Tuning a nanobody against a bacterial DUF1330 protein

The target, a bacterial DUF1330 domain-containing protein: MTAYWIAHVTIHDMQQYQEYMKLAPAAFQKYGAKFLARGGESVCVEGQAYQRHVIIEFPDLATAQQCYDSEEYKQARLAREGCADVMISFVEGLPTN

The starting binder, a nanobody of 123 residues: EVQLVESGGGVVQPGGSLRLSCAASGFTLSRYEMYWYRQAAGIERELIAAIDAEGKIYYVDSVKGRFTISRDNSENTMYLQMNSLRAEDTGLYYCARLNLDGDIFSYEELFIWGQGTLVTVSS

Computed backbone of the complex, before any changes:
């Protein structure tokens, strides 16, 4: 069942966040990620606002979890520690026809 | 098509000033996070300043107080005012926007870059 990694980010230290941006792509590529939205224009219509939004499609929930738990992503996550507010959820998609 | 064109580089003595321009086409510049990077010979590009869609501005410590990022929405242009220039500011200066192509997995391809404008600070 296709699954989605949904992220909301507000960056406080852009210089340090560049290190995350250098490291994260390797993890996403290794686990078959397909970006559906990546930092495009957004409008917060209700709730907590964030600066940047990302939607990534994975083959299933387990693969999204494996990407997040991978050594590649752990190194990327350490690089962004303390420099951004991040909310990430994994969401199972609807069955496809 | 999205394009970025930098201009305003040149040769200047230490302590001098330059104003760089980044003209954007194919998108509304004020709706995106925009960046200035520079590249000295033999070194990878480094972030120097950024401005987000809400107008929040970021500087790296080495340029803070000397460089000012701004934009003019009526001209769809971003600027970098560089004051008190030093020899270590010599390099090729690029403006950039995030690349929204979903098939990109390298850091260099995460951005759409202009051609660069050369700044040389020498006595």

The site spans the target's helical residues from Met14 to Gln29, strand residues including Ile11, Phe35, Arg38, Gln51 and Arg52, and a loop from Gly39 to Glu41. Numbering runs sequentially along each chain, and every change is in the binder. All structures and outcomes here are computed, not measured.

Problem: Are tyrosine in place of Asp101 and glutamine in place of Tyr107 likely to strengthen binding?

Solution: No, they probably weaken it greatly. Both sit in CDR3, the third binding loop. At the start, the Asp101 backbone hydrogen-bonds to target Arg38, while Tyr107 bonds to target Gln18 and lies against Met21 and Lys22. The variant cannot be placed reliably, so the starting design remains the current lead.

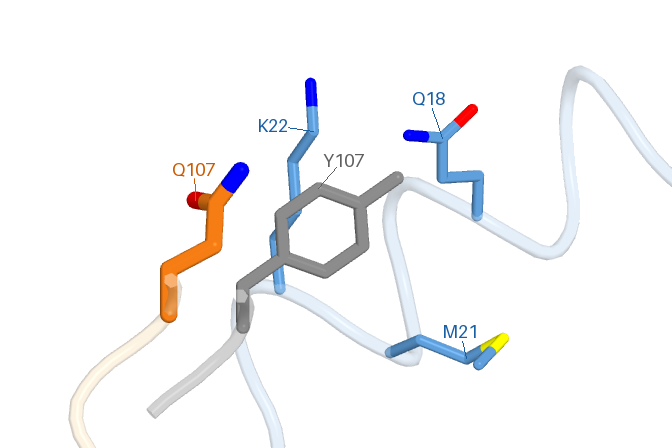
Glutamine (orange) in place of Tyr107 (gray), with target Gln18, Met21 and Lys22 (blue). Throughout, dashed lines are the polar contacts of just the one model drawn; the description keeps to bonds found in a majority of the models.

Problem: With isoleucine in place of Tyr58 and aspartate in place of Phe105, is predicted binding worse than the current lead's?

Solution: Yes, far worse, with no dependable docking. Tyr58 in CDR2 bonds to the backbone of target Ile11 and touches Met14. Phe105 in CDR3 rests among target Phe28, Gln29, Ala33 and Phe35, a mostly nonpolar patch that plausibly disfavors a charge.

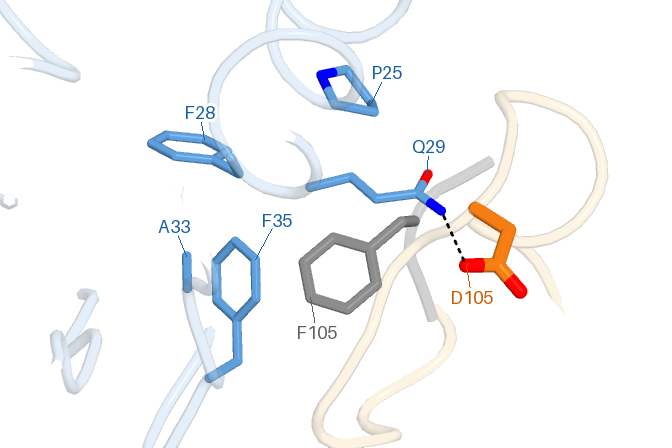
Aspartate in place of Phe105, with target Phe28, Gln29 and Phe35.

Problem: Is predicted binding lower or higher with valine in place of both Tyr58 and Gly102?

Solution: Much lower, and the variant's placement is uncertain. Gly102 in CDR3 only grazes target Phe35 and Arg38, but valine could restrict the loop there. At 58, valine lacks tyrosine's reach and hydroxyl. Either change could be responsible.

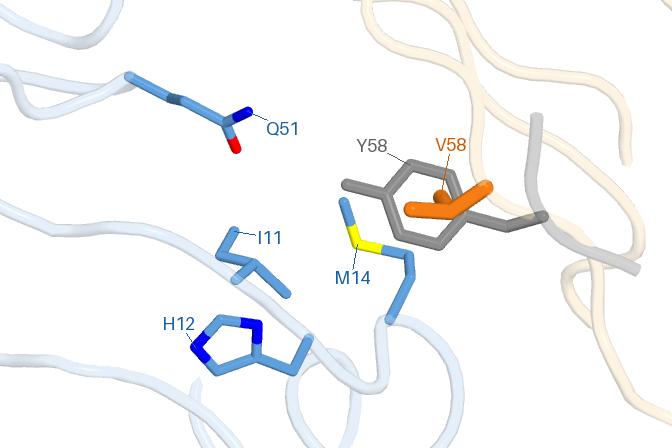
Valine in place of Tyr58, with target Ile11 and Met14.

Problem: Is isoleucine in place of Leu100 likely to strengthen binding?

Solution: Yes, likely, and this becomes the current lead. Leucine in this CDR3 position rests on target Gly40, whereas isoleucine merely brushes Arg38 through Gly40, so local contacts do not explain the gain. It may come from new hydrogen bonds elsewhere, linking binder Lys56, Tyr58 and Asp61 to target Ile11, Gln51 and Gln15, respectively.

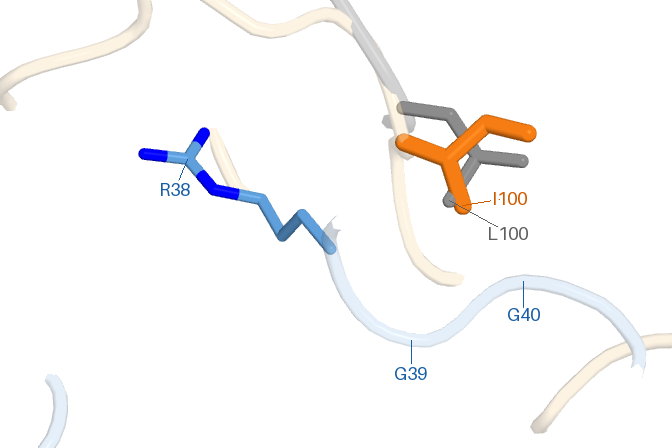
Isoleucine in place of Leu100, with target Arg38, Gly39 and Gly40.

Problem: Is the variant with tryptophan in place of Tyr107 expected to bind worse than the current lead?

Solution: Yes, worse. Tryptophan covers target Gln18, Met21 and Lys22 but loses tyrosine's hydrogen bond to Gln18, and the bond from binder Asp61 also goes. An aromatic ring apparently supplies only part of what this position needs.

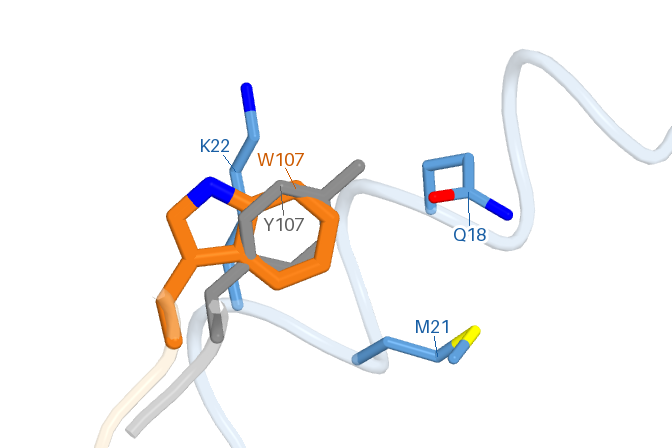
Tryptophan in place of Tyr107, with target Gln18, Met21 and Lys22.

Problem: Is modelled binding lower or higher with glycine in place of Ser106 and leucine in place of Tyr107?

Solution: Much lower. Leucine keeps contact with target Lys22 but gives up Met21 and the bond to Gln18, while glycine loses serine's faint touch on target Pro25. Hydrogen bonds to target Gln15, Arg38 and Arg52 also disappear, suggesting a wider disturbance.

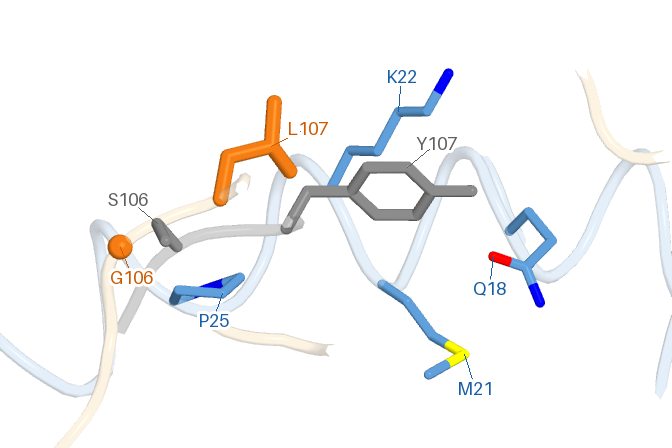
Glycine in place of Ser106 and leucine in place of Tyr107, with target Gln18, Lys22 and Pro25.

Problem: Are tyrosine in place of Gly102 and glycine in place of Ile104 likely to strengthen binding?

Solution: Yes, likely, and both join the current lead. Before, Gly102 skims target Arg38 and Ile104 leans on it. Now both CDR3 positions hydrogen-bond to it through their backbones, while binder Asp101 lets go. Arginine can donate to several backbone carbonyls, and a flexible glycine may help the loop present them, though this step cannot separate the two changes.

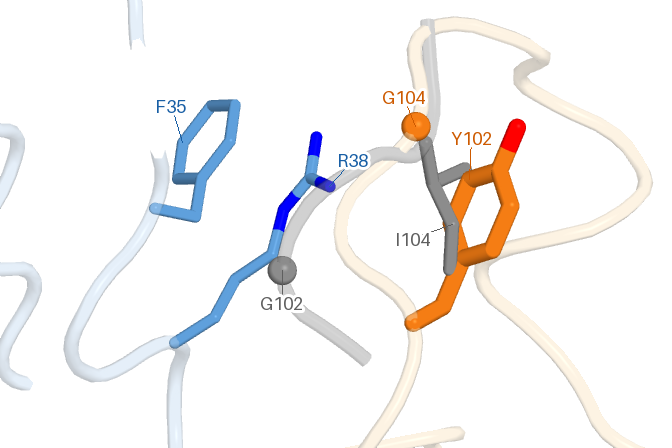
Tyrosine in place of Gly102 and glycine in place of Ile104, with target Phe35 and Arg38.

Problem: With arginine in place of Glu54 and proline in place of Ile100, is predicted binding worse than the current lead's?

Solution: No, they are comparable, and neither change is kept. Arginine in CDR2 reaches target Gln51, where glutamate has no lasting contact, and proline touches target Gly39 as well as Gly40. Added contact need not bring a net gain.

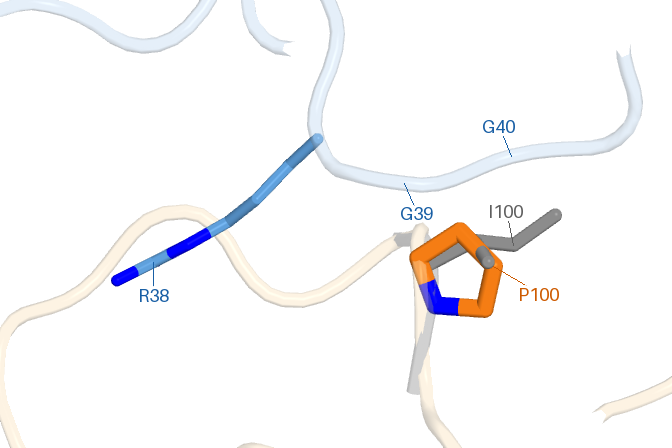
Proline in place of Ile100, with target Arg38, Gly39 and Gly40.

Problem: Is predicted binding lower or higher with glutamine in place of Leu98 and proline in place of Ile100?

Solution: Higher, and both enter the current lead. Where Leu98 in CDR3 simply touches target Gly39, glutamine hydrogen-bonds to its backbone, the only polar partner a glycine offers. Proline stays against target Gly40 and may stiffen the binder's loop. Binder Asp52 gains a bond to target Gln51, although binder Glu33 and Tyr35 lose their links to target Arg52. The credit belongs to the pair.

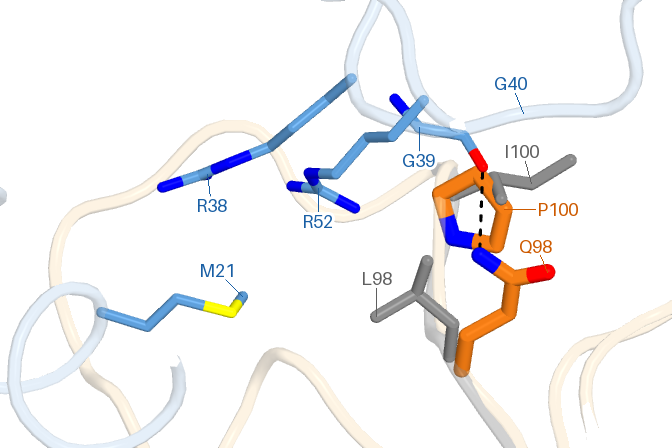
Glutamine in place of Leu98 and proline in place of Ile100, with target Arg38, Gly39 and Gly40.

Problem: Is alanine in place of Gly104 likely to strengthen binding?

Solution: No, it probably weakens it sharply. The backbone bond to target Arg38 survives, so that contact does not explain the drop. Distant contacts shift, with binder Glu33 losing target Gln51 and binder Tyr58 losing target His12. Perhaps the loop, as now arranged, needs a shape that favors glycine.

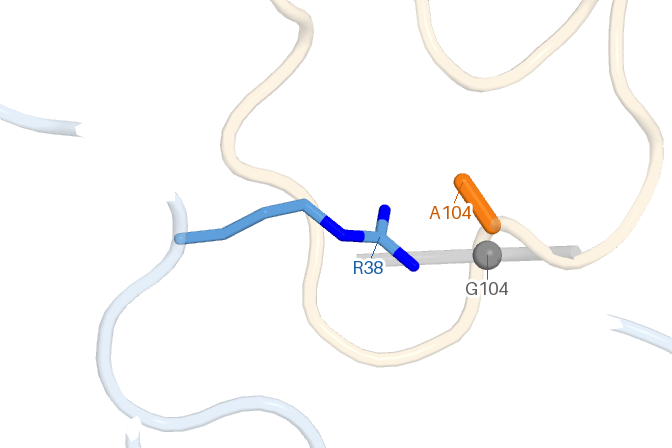
Alanine in place of Gly104, with target Arg38.

Problem: With serine in place of Pro100 and alanine in place of Gly104, is expected binding worse than the current lead's?

Solution: Yes, far worse. No trustworthy complex emerges to show what becomes of the contacts with target Gly40 and Arg38. Alanine alone is already costly, and serine does not rescue it.

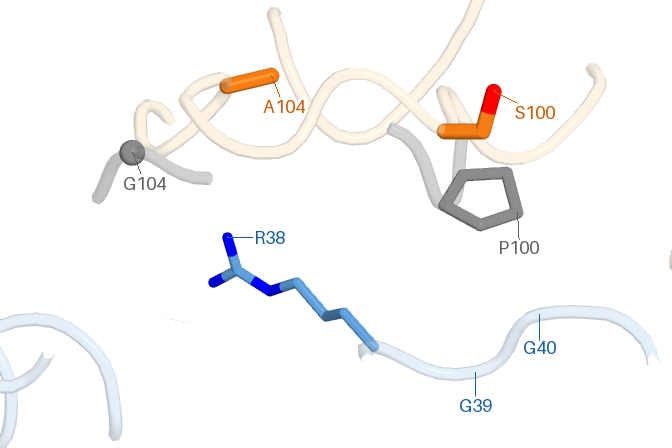
Serine in place of Pro100 and alanine in place of Gly104, overlaid on the earlier pose beside target Arg38 through Gly40.

Problem: Is computed binding lower or higher with methionine in place of Phe105 and glutamine in place of Tyr107?

Solution: Much lower, with no settled placement. In the current lead, Phe105 fits against target Pro25, Phe28, Gln29 and Phe35, and Tyr107 covers target Gln18, Met21 and Lys22. Flexible chains probably substitute poorly for these broad, rigid rings.

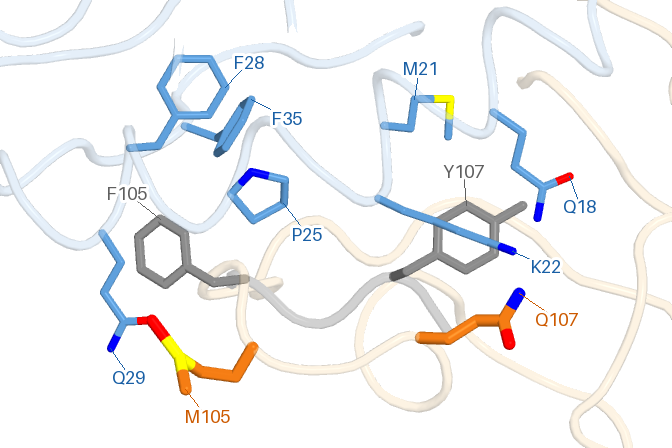
Methionine in place of Phe105 and glutamine in place of Tyr107, with target Gln18, Met21, Phe28 and Phe35.

Problem: Is arginine in place of Tyr58 likely to strengthen binding?

Solution: No, it probably weakens it greatly. Arginine keeps the bond to the target's Ile11 backbone but loses tyrosine's bond to Gln51 and its fit against Ile11, His12 and Met14. Binder Lys56 and Gln98 lose their bonds too. Preserving a hydrogen bond seems insufficient without the ring.

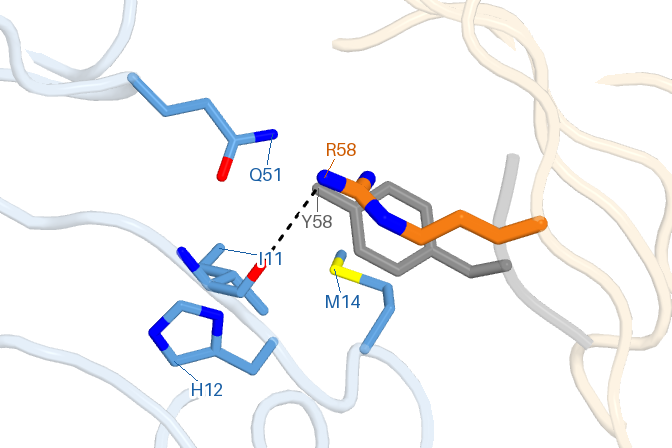
Arginine in place of Tyr58, with target Ile11, His12, Met14 and Gln51.

Problem: With threonine in place of Asp103 and lysine in place of Gly104, is predicted binding worse than the current lead's?

Solution: Yes, far worse. Threonine loses aspartate's light contact with target Phe35 and Arg38, and position 104 no longer bonds to Arg38. Lysine brings bulk and positive charge near that arginine, which may unsettle the loop.

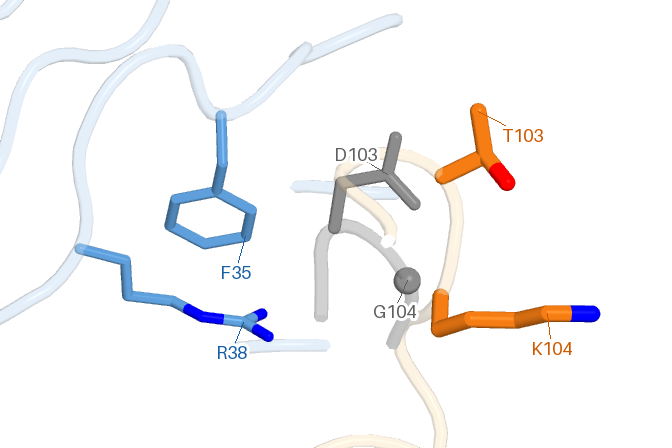
Threonine in place of Asp103 and lysine in place of Gly104, with target Phe35 and Arg38.

Problem: Is modelled binding lower or higher with glutamine in place of Lys56 and leucine in place of Tyr107?

Solution: Much lower, and the new contacts cannot be read reliably. Lys56 in CDR2 normally bonds to the target's Ile11 backbone, and leucine cannot reproduce tyrosine's bond to target Gln18. Both positions may contribute.

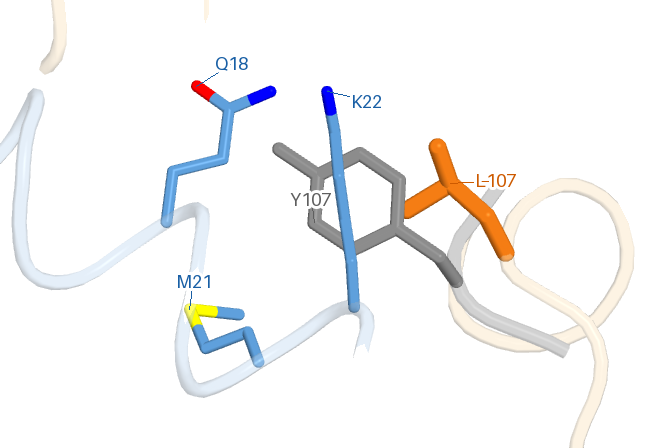
Leucine in place of Tyr107, with target Gln18, Met21 and Lys22.

Problem: Are leucine in place of Gln98 and alanine in place of Gly104 likely to strengthen binding?

Solution: No, they probably weaken it severely. Leucine trades the bond to target Gly39 for contact with Arg38, which alanine now only grazes. The links to target Arg52 return but apparently do not compensate.

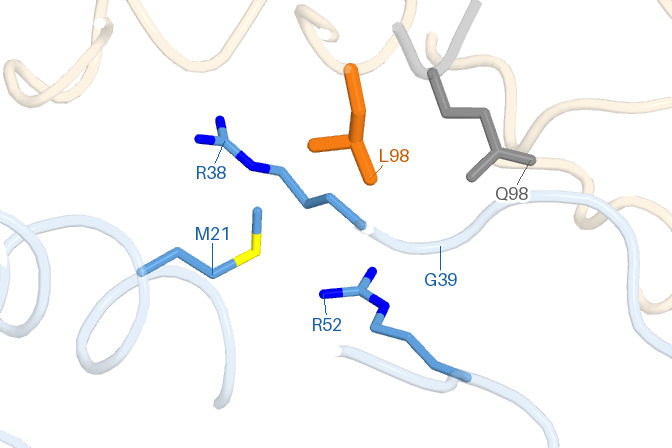
Leucine in place of Gln98, with target Arg38, Gly39 and Arg52.

Problem: Is the variant with asparagine in place of Asp103 expected to bind worse than the current lead?

Solution: No, they are comparable, and aspartate stays. Either residue only brushes target Phe35 and Arg38, so the charge here seems to matter little. Binder Glu44 loses its salt bridge to target Lys22 without evident net cost.

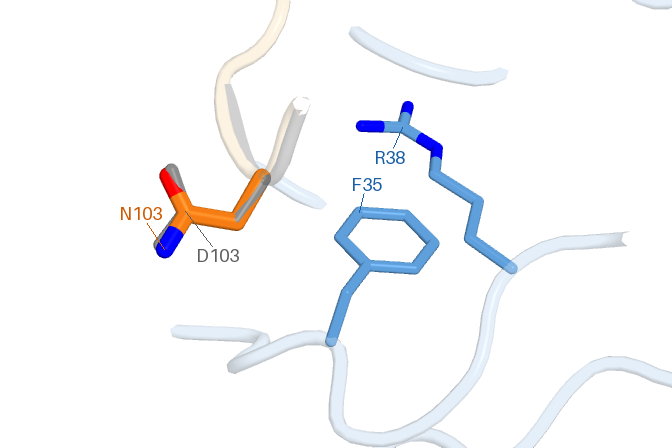
Asparagine in place of Asp103, with target Phe35 and Arg38.

Problem: Is predicted binding lower or higher with tyrosine in place of both Pro100 and Gly104?

Solution: Much lower, with no reliable docking. Compact proline and glycine sit close to target Gly40 and Arg38, and large rings may crowd that approach.

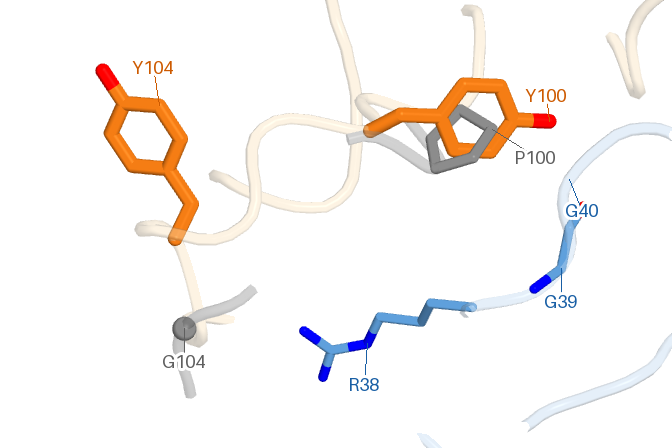
Tyrosine in place of Pro100 and Gly104, overlaid on the earlier pose beside target Arg38 through Gly40.

Problem: Are leucine in place of Pro100 and arginine in place of Phe105 likely to strengthen binding?

Solution: No, they probably weaken it greatly, and the binder's position is unresolved. Leucine, like proline, can rest on target Gly40, as it does at the start. A charge beside target Phe28 and Phe35 is therefore the likelier cause, though this step does not isolate it.

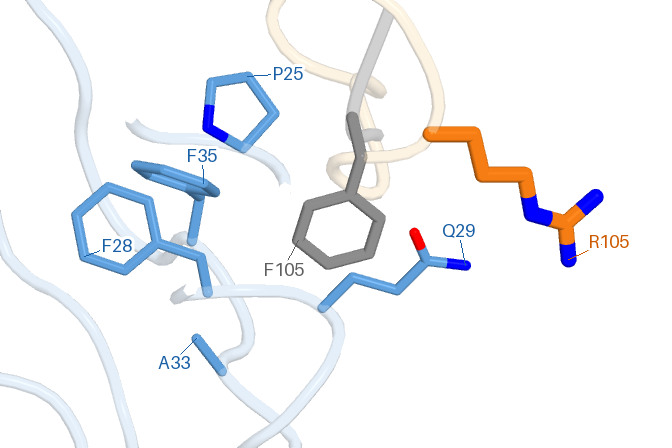
Arginine in place of Phe105, with target Pro25, Phe28 and Phe35.

The best design overall carries Gln98, Pro100, Tyr102 and Gly104 and is predicted to bind far better than the start: EVQLVESGGGVVQPGGSLRLSCAASGFTLSRYEMYWYRQAAGIERELIAAIDAEGKIYYVDSVKGRFTISRDNSENTMYLQMNSLRAEDTGLYYCARQNPDYDGFSYEELFIWGQGTLVTVSS

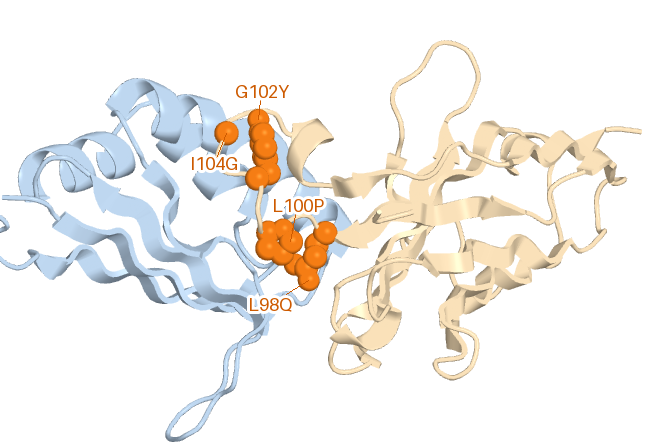
The final complex, with the target pale blue, the binder pale orange and side chains that differ from the start as orange spheres.

The predictions favor three aromatic anchors on the binder: Tyr58 against target Ile11, His12, Met14 and Gln51, Phe105 in the patch around target Phe28 and Phe35, and Tyr107 lying along target Met21 and Lys22 while bonding to Gln18. Binder Glu33 and Asp52 add polar support at target Gln51, as does framework Tyr37 at target Gln18.

They also favor a CDR3 with glutamine at 98 bonding to target Gly39, proline at 100 against target Gly40, and the backbones of Tyr102 and Gly104 holding target Arg38. Binder position 103 accepts aspartate or asparagine. They disfavor replacing any of the anchors, even with tryptophan at 107, or adding a side chain at 104 once the loop takes this form.